# Substitutions in an antibody Fv designed against a CBM21 domain

The target was the CBM21 domain of rabbit protein phosphatase 1 regulatory subunit 3A: QLQVQKAMLESTEYVPGSTSMKGIIRVLNISFEKLVYVRMSLDDWQTHYDILAEYVPNSCDGETDQFSFKISLVPPYQKDGSKVEFCIRYETSVGTFWSNNNGTNYTLV

The starting Fv was: VH: QITLKESGPTLVKPTQTLTLTCTFSGFSLTTKFLAVSWIRQPPGKALEWLALIWSSDTINNNPSLKSRLTVTKDTSKNQVVLTMTNMDPVDTATYYCARLEDNRGFDYWGQGTLVTVSS VL: DIQMTQSPSSLSTSVGDRVTITCRASQGIRNFLAWYQQKPGKAPKLLIYEATSLQSGVASRFSGSGSGTDFTFTISSLQPEDVATYFCQQMYSRVITFGQGTKLEIK

In silico complex, binder last:
């Protein structure tokens, strides 16, 4: 997945009852500037929000870098029956790449 | 024709704040993956990268100097401004601004301005 | 930070000779390496980017090779106007670093 999509969700951290979810994205180191966004929707993609992920210092392993993000889970994002879907947009000088969960969006319910 | 030029004081006293302006022409800092960077060279020594600002407004700093550096841009004036606080005689150097495109290195440089930090 | 180490620190050769300068990165940087020429009192001039690509307007006697950690800059036939200091530079990490330079002189 990483070699094809150039980015992938590596991990998430969510404590039930908390006001946020955190995640780590791993990207291929294919350019100097890297812009990593999490695109999320609460309404089956009628609208969306972009959240800029931040570089994790000293995370480069030679081939990849890590970026972290935080999603707020307070209203309006955390309503009864709400579905949080997201994908990753990785912008580089050699292209813009979208990453998902093997053809479907990442989800948090 | 792409040009960059550094301007600002050439003599600064220890502890003072240095402000340098890079004025450029022949390109605009609105094209994706372009940046303007500040780089210095103490007399007879190697180049040291200071900071850069991308067209996206993303800033990268040399971590050893991050607390002392501020870089800003004014796209309408084709200017990038460096502010460096708490100057010390070891900061005496020629200061350059240079354009960065993609992974292609610094393809255009200003002529440089010597900044001397002395009582 | 990624350290860039050049060898030799200085070099004196004759016009027409082949010149080789090496640059070693403290960790793999793929091909994210540039070479610069700097003449006394002047700003650096970009010669090679992405380890092997010749910048527009640069003479074909200049070339670069290598990837990963070990890089080589070559002048195939030294000309008098090539007297300068040469620097490598990496842009793989978010912290740009330069080599210490190699001073090239003519005997």
């Amino acid at each position: 997945q990483l070699q094809v999509q150039k980015a992938m969700l590596e991990s998430t951290e969510y404590v039930p009852g908390s006001t946020s979810m955190k995640g780590i994205i791993r990207v291929l180191n294919i350019s100097f500037e890297k812009l990593v966004y999490v695109r999320m929707s609460l309404d089956d993609w009628q609208t969306h929000y972009d959240i800029l992920a931040e570089y994790v210092p000293n995370s480069c392993d030679g081939e990849t870098d890590q970026f972290s993000f935080k999603i707020s889970l307070v209203p309006p994002y955390q309503k009864d029956g709400s579905k949080v879907e997201f994908c990753i947009r990785y912008e580089t000088s050699v292209g813009t790449f979208w990453s998902n969960n093997n053809g479907t969006n990442y989800t948090l319910v | 024709q792409i040009t960059l030029k550094e301007s600002g004081p050439t003599l600064v006293k220890p502890t003072q704040t240095l402000t340098l302006t890079c004025t450029f022409s022949g390109f605009s800092l609105t094209t994706k993956f372009l940046a303007v960077s500040w780089i210095r060279q103490p007399p007879g020594k190697a180049l040291e990268w200071l900071a850069l600002i991308w067209s996206s407004d993303t800033i990268n700093n040399n971590p050893s100097l991050k607390s002392r550096l501020t870089v800003t841009k004014d796209t309408s004036k084709n200017q990038v401004v460096l502010t460096m606080t708490n100057m010390d005689p070891v900061d005496t150097a020629t200061y350059y601004c240079a354009r960065l495109e993609d992974n292609r290195g610094f393809d255009y440089w200003g002529q440089g301005t010597l900044v001397t930090v002395s009582s | 930070d990624i350290q860039m180490t050049q060898s030799p620190s200085s070099l004196s050769t004759s016009v027409g000779d082949r010149v080789t300068i090496t640059c070693r990165a403290s960790q793999g940087i793929r091909n994210f390496l540039a070479w610069y020429q700097q003449k006394p009192g002047k700003a650096p001039k970009l010669l090679i980017y992405e380890a092997t690509s010749l910048q527009s307007g640069v003479a074909s006697r200049f070339s670069g090779s290598g990837s990963g950690t070990d890089f080589t800059f070559t002048i195939s036939s030294l000309q008098p106007e090539d007297v300068a200091t040469y620097f490598c530079q990496q842009m793989y990490s978010r912290v740009i670093t330069f080599g210490q330079g190699t001073k090239l002189e003519i005997k």

The site comprised a target loop from Asn29 to Lys34, with aromatic Phe32 beside acidic Glu33, and surrounding residues including Leu35, Tyr55, Gly62, Glu91 and Ser93. Binder residues are marked VH or VL, and unmarked residues belong to the target. Numbering runs sequentially along each chain and follows no antibody scheme. Every structure, gain, loss and tie described here was computed, not measured.

Each variant was built on the best design so far, the baseline, and compared with it.

## CDR-L1 and CDR-L3

Carrying VL R30Y and VL S93I, the binder was predicted to bind about as well as the starting design. Neither could be placed reliably on the target, so there were no contacts to interpret. The start remained the baseline.

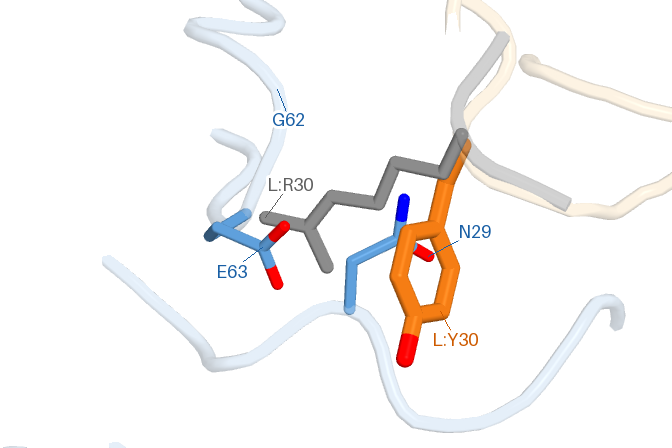
VL R30Y near target Asn29, Gly62 and Glu63, with the old binder laid onto the new pose, the old side chain gray, the new one orange and target residues blue. These views use one predicted model apiece and draw its polar contacts as dashes; only those that persist from model to model count as bonds in the text.

## The heavy chain around Phe32, Glu33 and Glu91

Following VH T58R, predicted binding was enhanced. The threonine version had no dependable placement, whereas VH Arg58 in CDR-H2 formed a salt bridge with Glu33. A long, positive side chain plausibly gave the Fv an anchor on this carboxylate. This variant became the baseline.

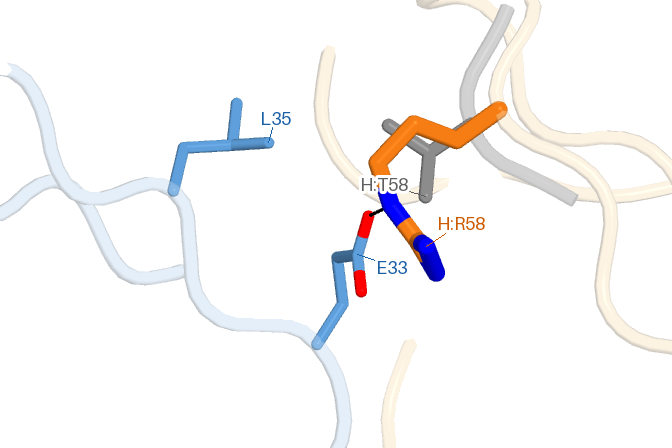
VH T58R beside target Glu33 and Leu35.

Versus that baseline, the variant with VH D102M and VL R30H was predicted to be a far weaker binder. VH Asp102 in CDR-H3 had hydrogen-bonded to Ser93 and the backbone of Phe32 and Glu33, while VL Arg30 had bonded to the Asn29 backbone and rested against Gly62. With both replaced, the binding mode became uncertain, and the pair was dropped. Methionine cannot reproduce a carboxylate's hydrogen bonds, which made it the likelier culprit, although neither substitution was tested alone.

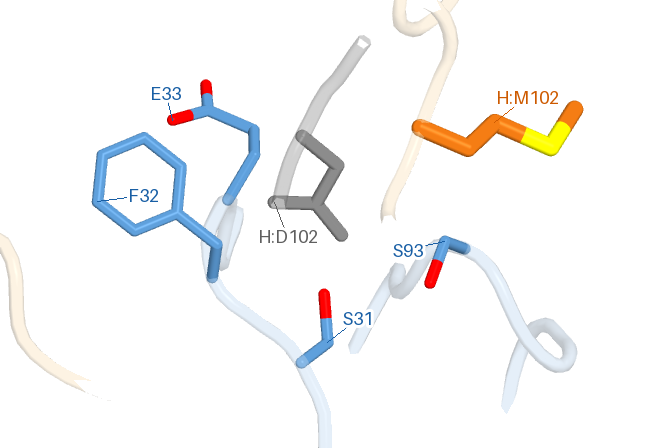
VH D102M with target Ser31, Phe32, Glu33 and Ser93.

With VH N60R and VH L100F, the modelled interface was far better than the baseline's. VH Asn60 had only grazed Phe32. Arginine lay against that residue, hydrogen-bonded to its backbone and added a salt bridge to Glu33. VH Phe100 packed against Phe32 as leucine had, perhaps more snugly with its larger ring. Nearby, VH Trp54 gained a hydrogen bond to Glu33, and VH Arg58 reached Leu35. This comparison could not divide the credit, and both substitutions entered the baseline.

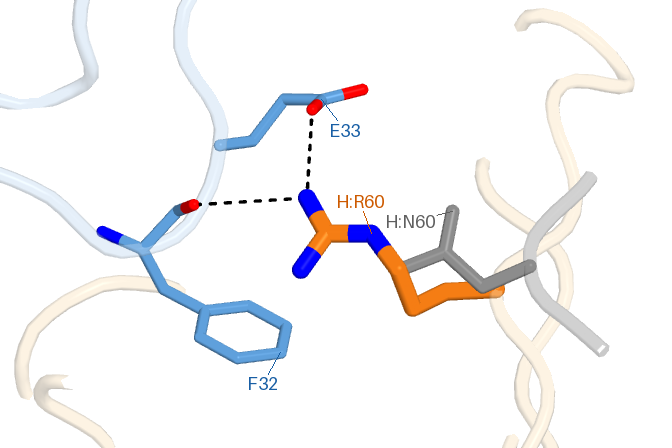
VH N60R beside target Phe32 and Glu33.

Carrying VH K32R, the binder was essentially unchanged in predicted binding. Lysine and arginine at this CDR-H1 position both formed a salt bridge with Glu91, so either positive group seemed adequate. Lysine stayed.

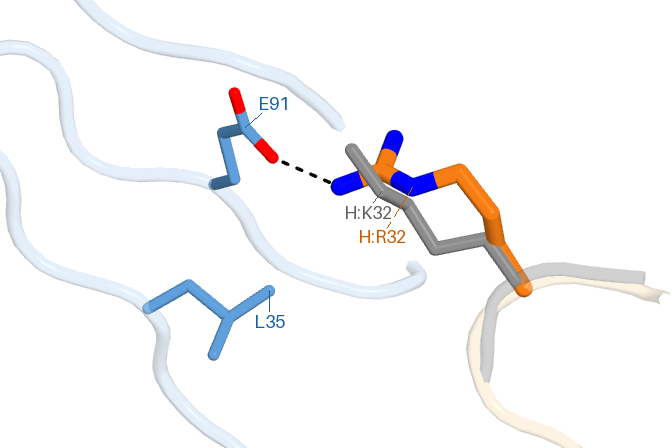
VH K32R with target Leu35 and Glu91.

## CDR-H2 and the light chain along the Asn29 to Glu33 stretch

Following VH W54Y and VL Y92Q, computed binding was about the same. VH Tyr54 still touched Glu33 but lacked tryptophan's hydrogen bond to it and its packing against Phe32. VL Gln92 kept the bond to the Gly62 backbone, trading tyrosine's packing on Asn29 and Gly62 for a hydrogen bond to Asn29 and contact with Cys60. Gains and losses may have cancelled, and neither substitution was kept.

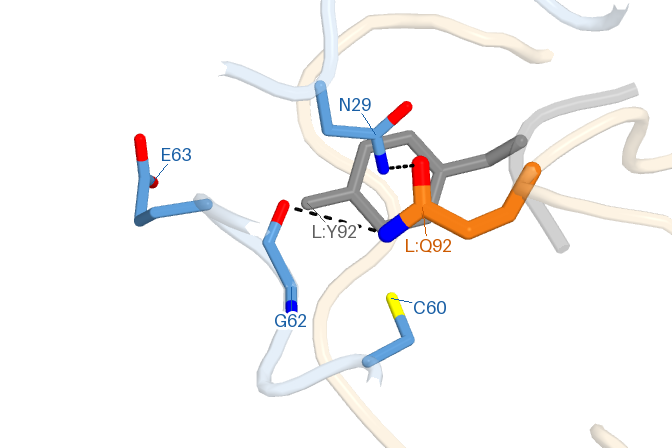
VL Y92Q among target Asn29, Cys60, Gly62 and Glu63.

Versus the baseline, the VH R58Y variant was expected to bind far more weakly. Arginine had paired with Glu33 and lain against Leu35, whereas tyrosine merely brushed Tyr55. VH Arg60 also lost its salt bridge to Glu33, suggesting that a bulky, neutral ring disturbed the whole charged cluster. VH Arg58 was retained.

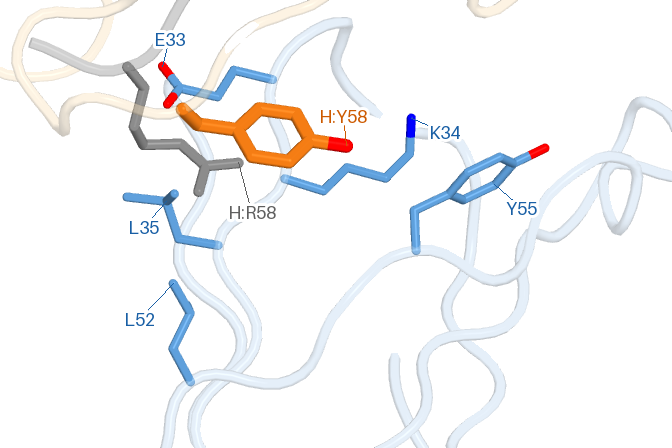
VH R58Y with target Glu33, Leu35 and Tyr55.

For the reversion VH R60N, the predicted interface was worse than the baseline's. Asparagine only skimmed Phe32 and Glu33, giving up the salt bridge, the backbone hydrogen bond and the packing. This isolated a contribution from VH Arg60, probably through both reach and charge, and the arginine stayed.

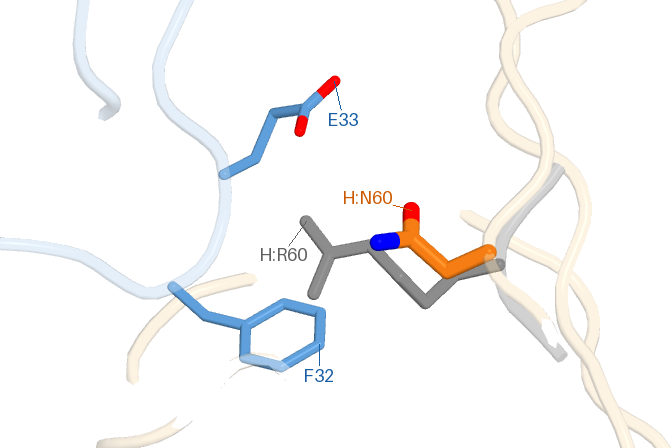
VH R60N beside target Phe32 and Glu33.

Carrying VH W54F and VL M91Y, the binder was impaired in modelled binding. VH Phe54 still packed against Phe32 and Glu33 but had no donor for tryptophan's hydrogen bond. VL Tyr91, like methionine, hardly met Phe32. VH Arg60 and VL Arg30 also lost their bonds to the target backbone. The tryptophan bond had disappeared in neutral variants too, so its loss alone was a poor explanation. The pair was discarded.

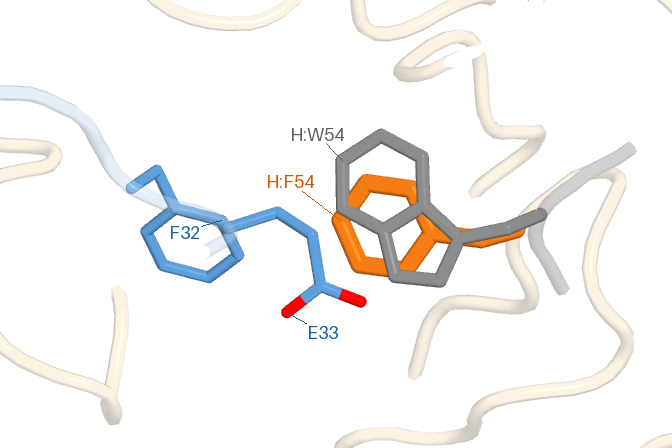
VH W54F beside target Phe32 and Glu33.

Following VL F32Y, predicted binding was practically unaltered. Tyrosine kept the contact with Ile30, lost that with Ser31 and hydrogen-bonded to the Asn29 backbone, while VL Arg30 gained a salt bridge with Glu63. These polar contacts may only have repaid the cost of displacing water. The baseline kept phenylalanine.

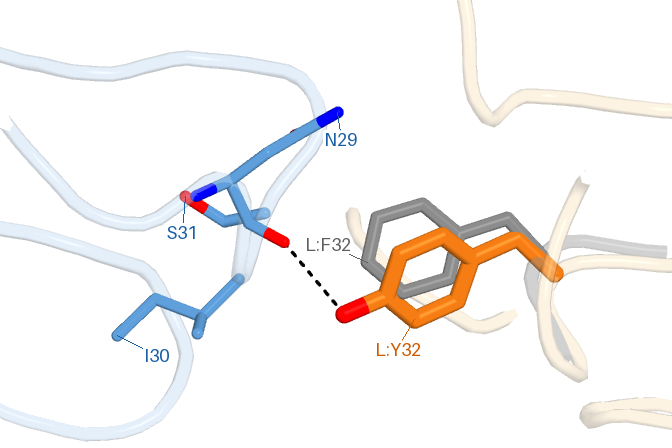
VL F32Y with target Asn29, Ile30 and Ser31.

Versus the baseline, the variant combining VH K32R and VH R58T was computed to be the weaker binder. VH Arg32 preserved the Glu91 salt bridge. VH Thr58 offered Glu33 a hydrogen bond in place of a salt bridge and no longer reached Leu35, and VH Arg60 again lost its own bridge. Since VH K32R alone had been neutral, removing VH Arg58 probably caused the decline. The baseline stood.

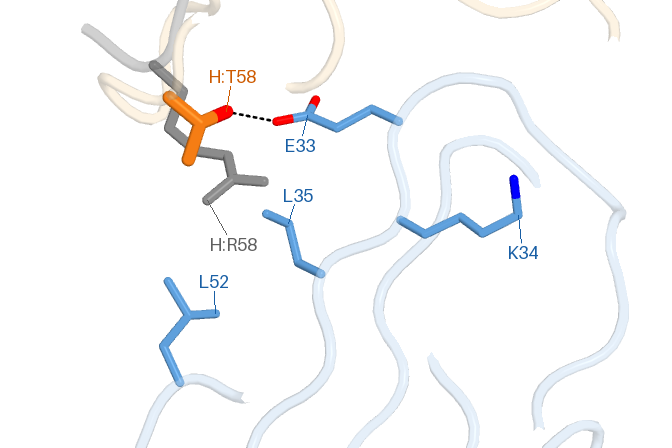
VH R58T with target Glu33, Lys34, Leu35 and Leu52.

## CDR-H3 and CDR-L3 around Phe32 and Tyr55

With VH F100L and VL M91Q, the modelled interface was worse than the baseline's. VH Leu100 still packed against Phe32, and VL Gln91 made fuller contact with it than methionine had, so these contacts did not explain the loss. A smaller side chain and a polar amide may have made poorer surroundings for the ring. Neither was carried forward.

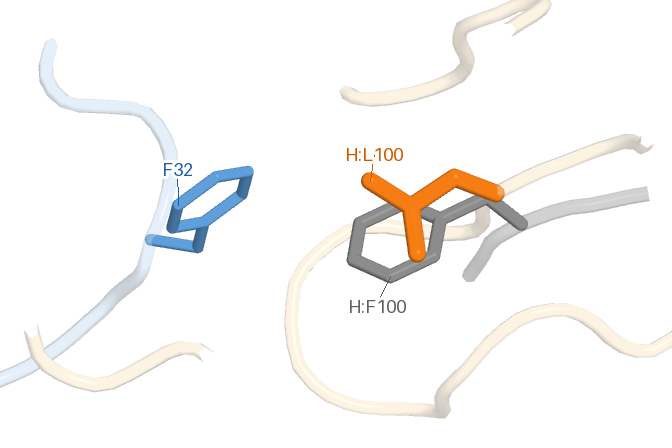
VH F100L beside target Phe32.

Carrying VL R94P, the binder was predicted to bind less well. Proline touched Tyr55 as arginine had, but VH Arg60 lost its packing and backbone bond with Phe32, and VL Tyr92 lost its packing on Gly62. Proline's restricted backbone may have reshaped CDR-L3 and shifted its neighbours. Arginine remained.

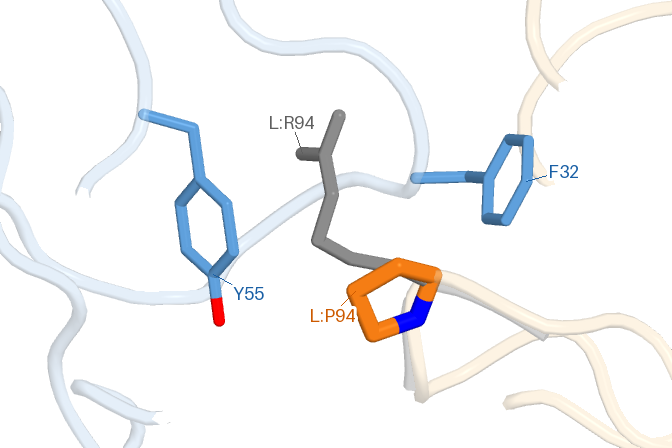
VL R94P with target Phe32 and Tyr55.

Following VH E101D and VL M91W, predicted binding was enhanced. Neither acid at VH position 101 made lasting contact with the target, while VL Trp91 packed against Phe32, which methionine had scarcely reached. The indole plausibly supplied a broad, largely nonpolar contact that neither tyrosine nor glutamine had offered, although an indirect effect of VH Asp101 on CDR-H3 remained possible. Both substitutions were kept.

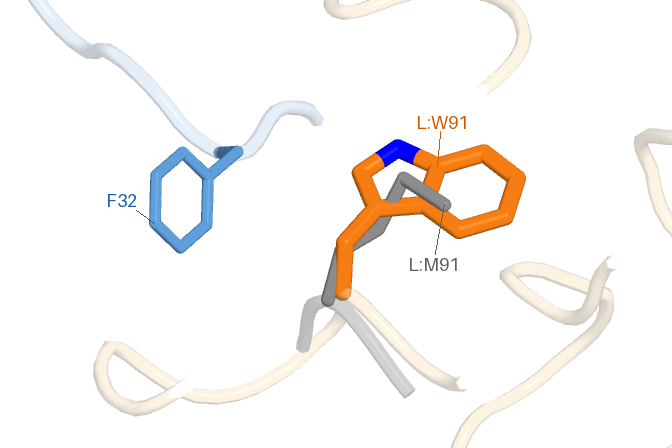
VL M91W beside target Phe32.

## The whole interface

That variant was the best overall, carrying VH T58R, N60R, L100F and E101D with VL M91W. It was predicted to bind far better than the start, with moderate confidence in the modelled interface.

Its sequence was: VH: QITLKESGPTLVKPTQTLTLTCTFSGFSLTTKFLAVSWIRQPPGKALEWLALIWSSDRIRNNPSLKSRLTVTKDTSKNQVVLTMTNMDPVDTATYYCARFDDNRGFDYWGQGTLVTVSS VL: DIQMTQSPSSLSTSVGDRVTITCRASQGIRNFLAWYQQKPGKAPKLLIYEATSLQSGVASRFSGSGSGTDFTFTISSLQPEDVATYFCQQWYSRVITFGQGTKLEIK

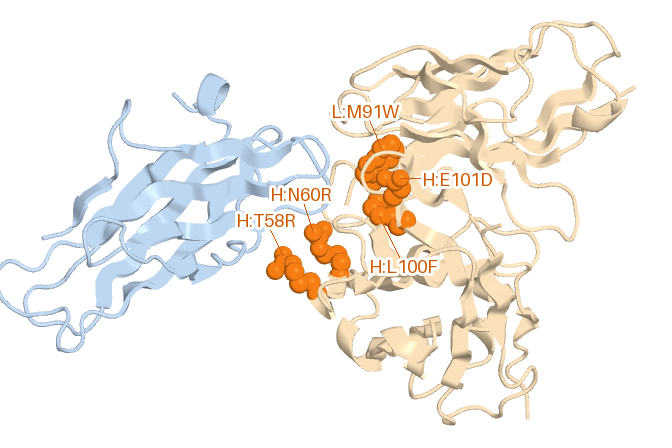
The final complex, with the target pale blue, the binder pale orange and side chains that differ from the start as orange spheres.

The predictions favored a binder built around Phe32 and Glu33. Glu33 was best met by long, positive side chains at VH positions 58 and 60, the two arginines with the clearest individual support. Phe32 appeared to suit aromatic neighbours, namely VH Trp54, VH Phe100 and VL Trp91, though these were only varied in pairs. The same caveat applied to VH Asp102, whose short carboxylate seemed well matched to the loop backbone and Ser93.

The edges were more tolerant, accepting lysine or arginine at VH position 32 and phenylalanine or tyrosine at VL position 32. The predictions argued against neutral replacements for either CDR-H2 arginine, proline at VL position 94 and, less certainly, a hydrophobic residue at VH position 102.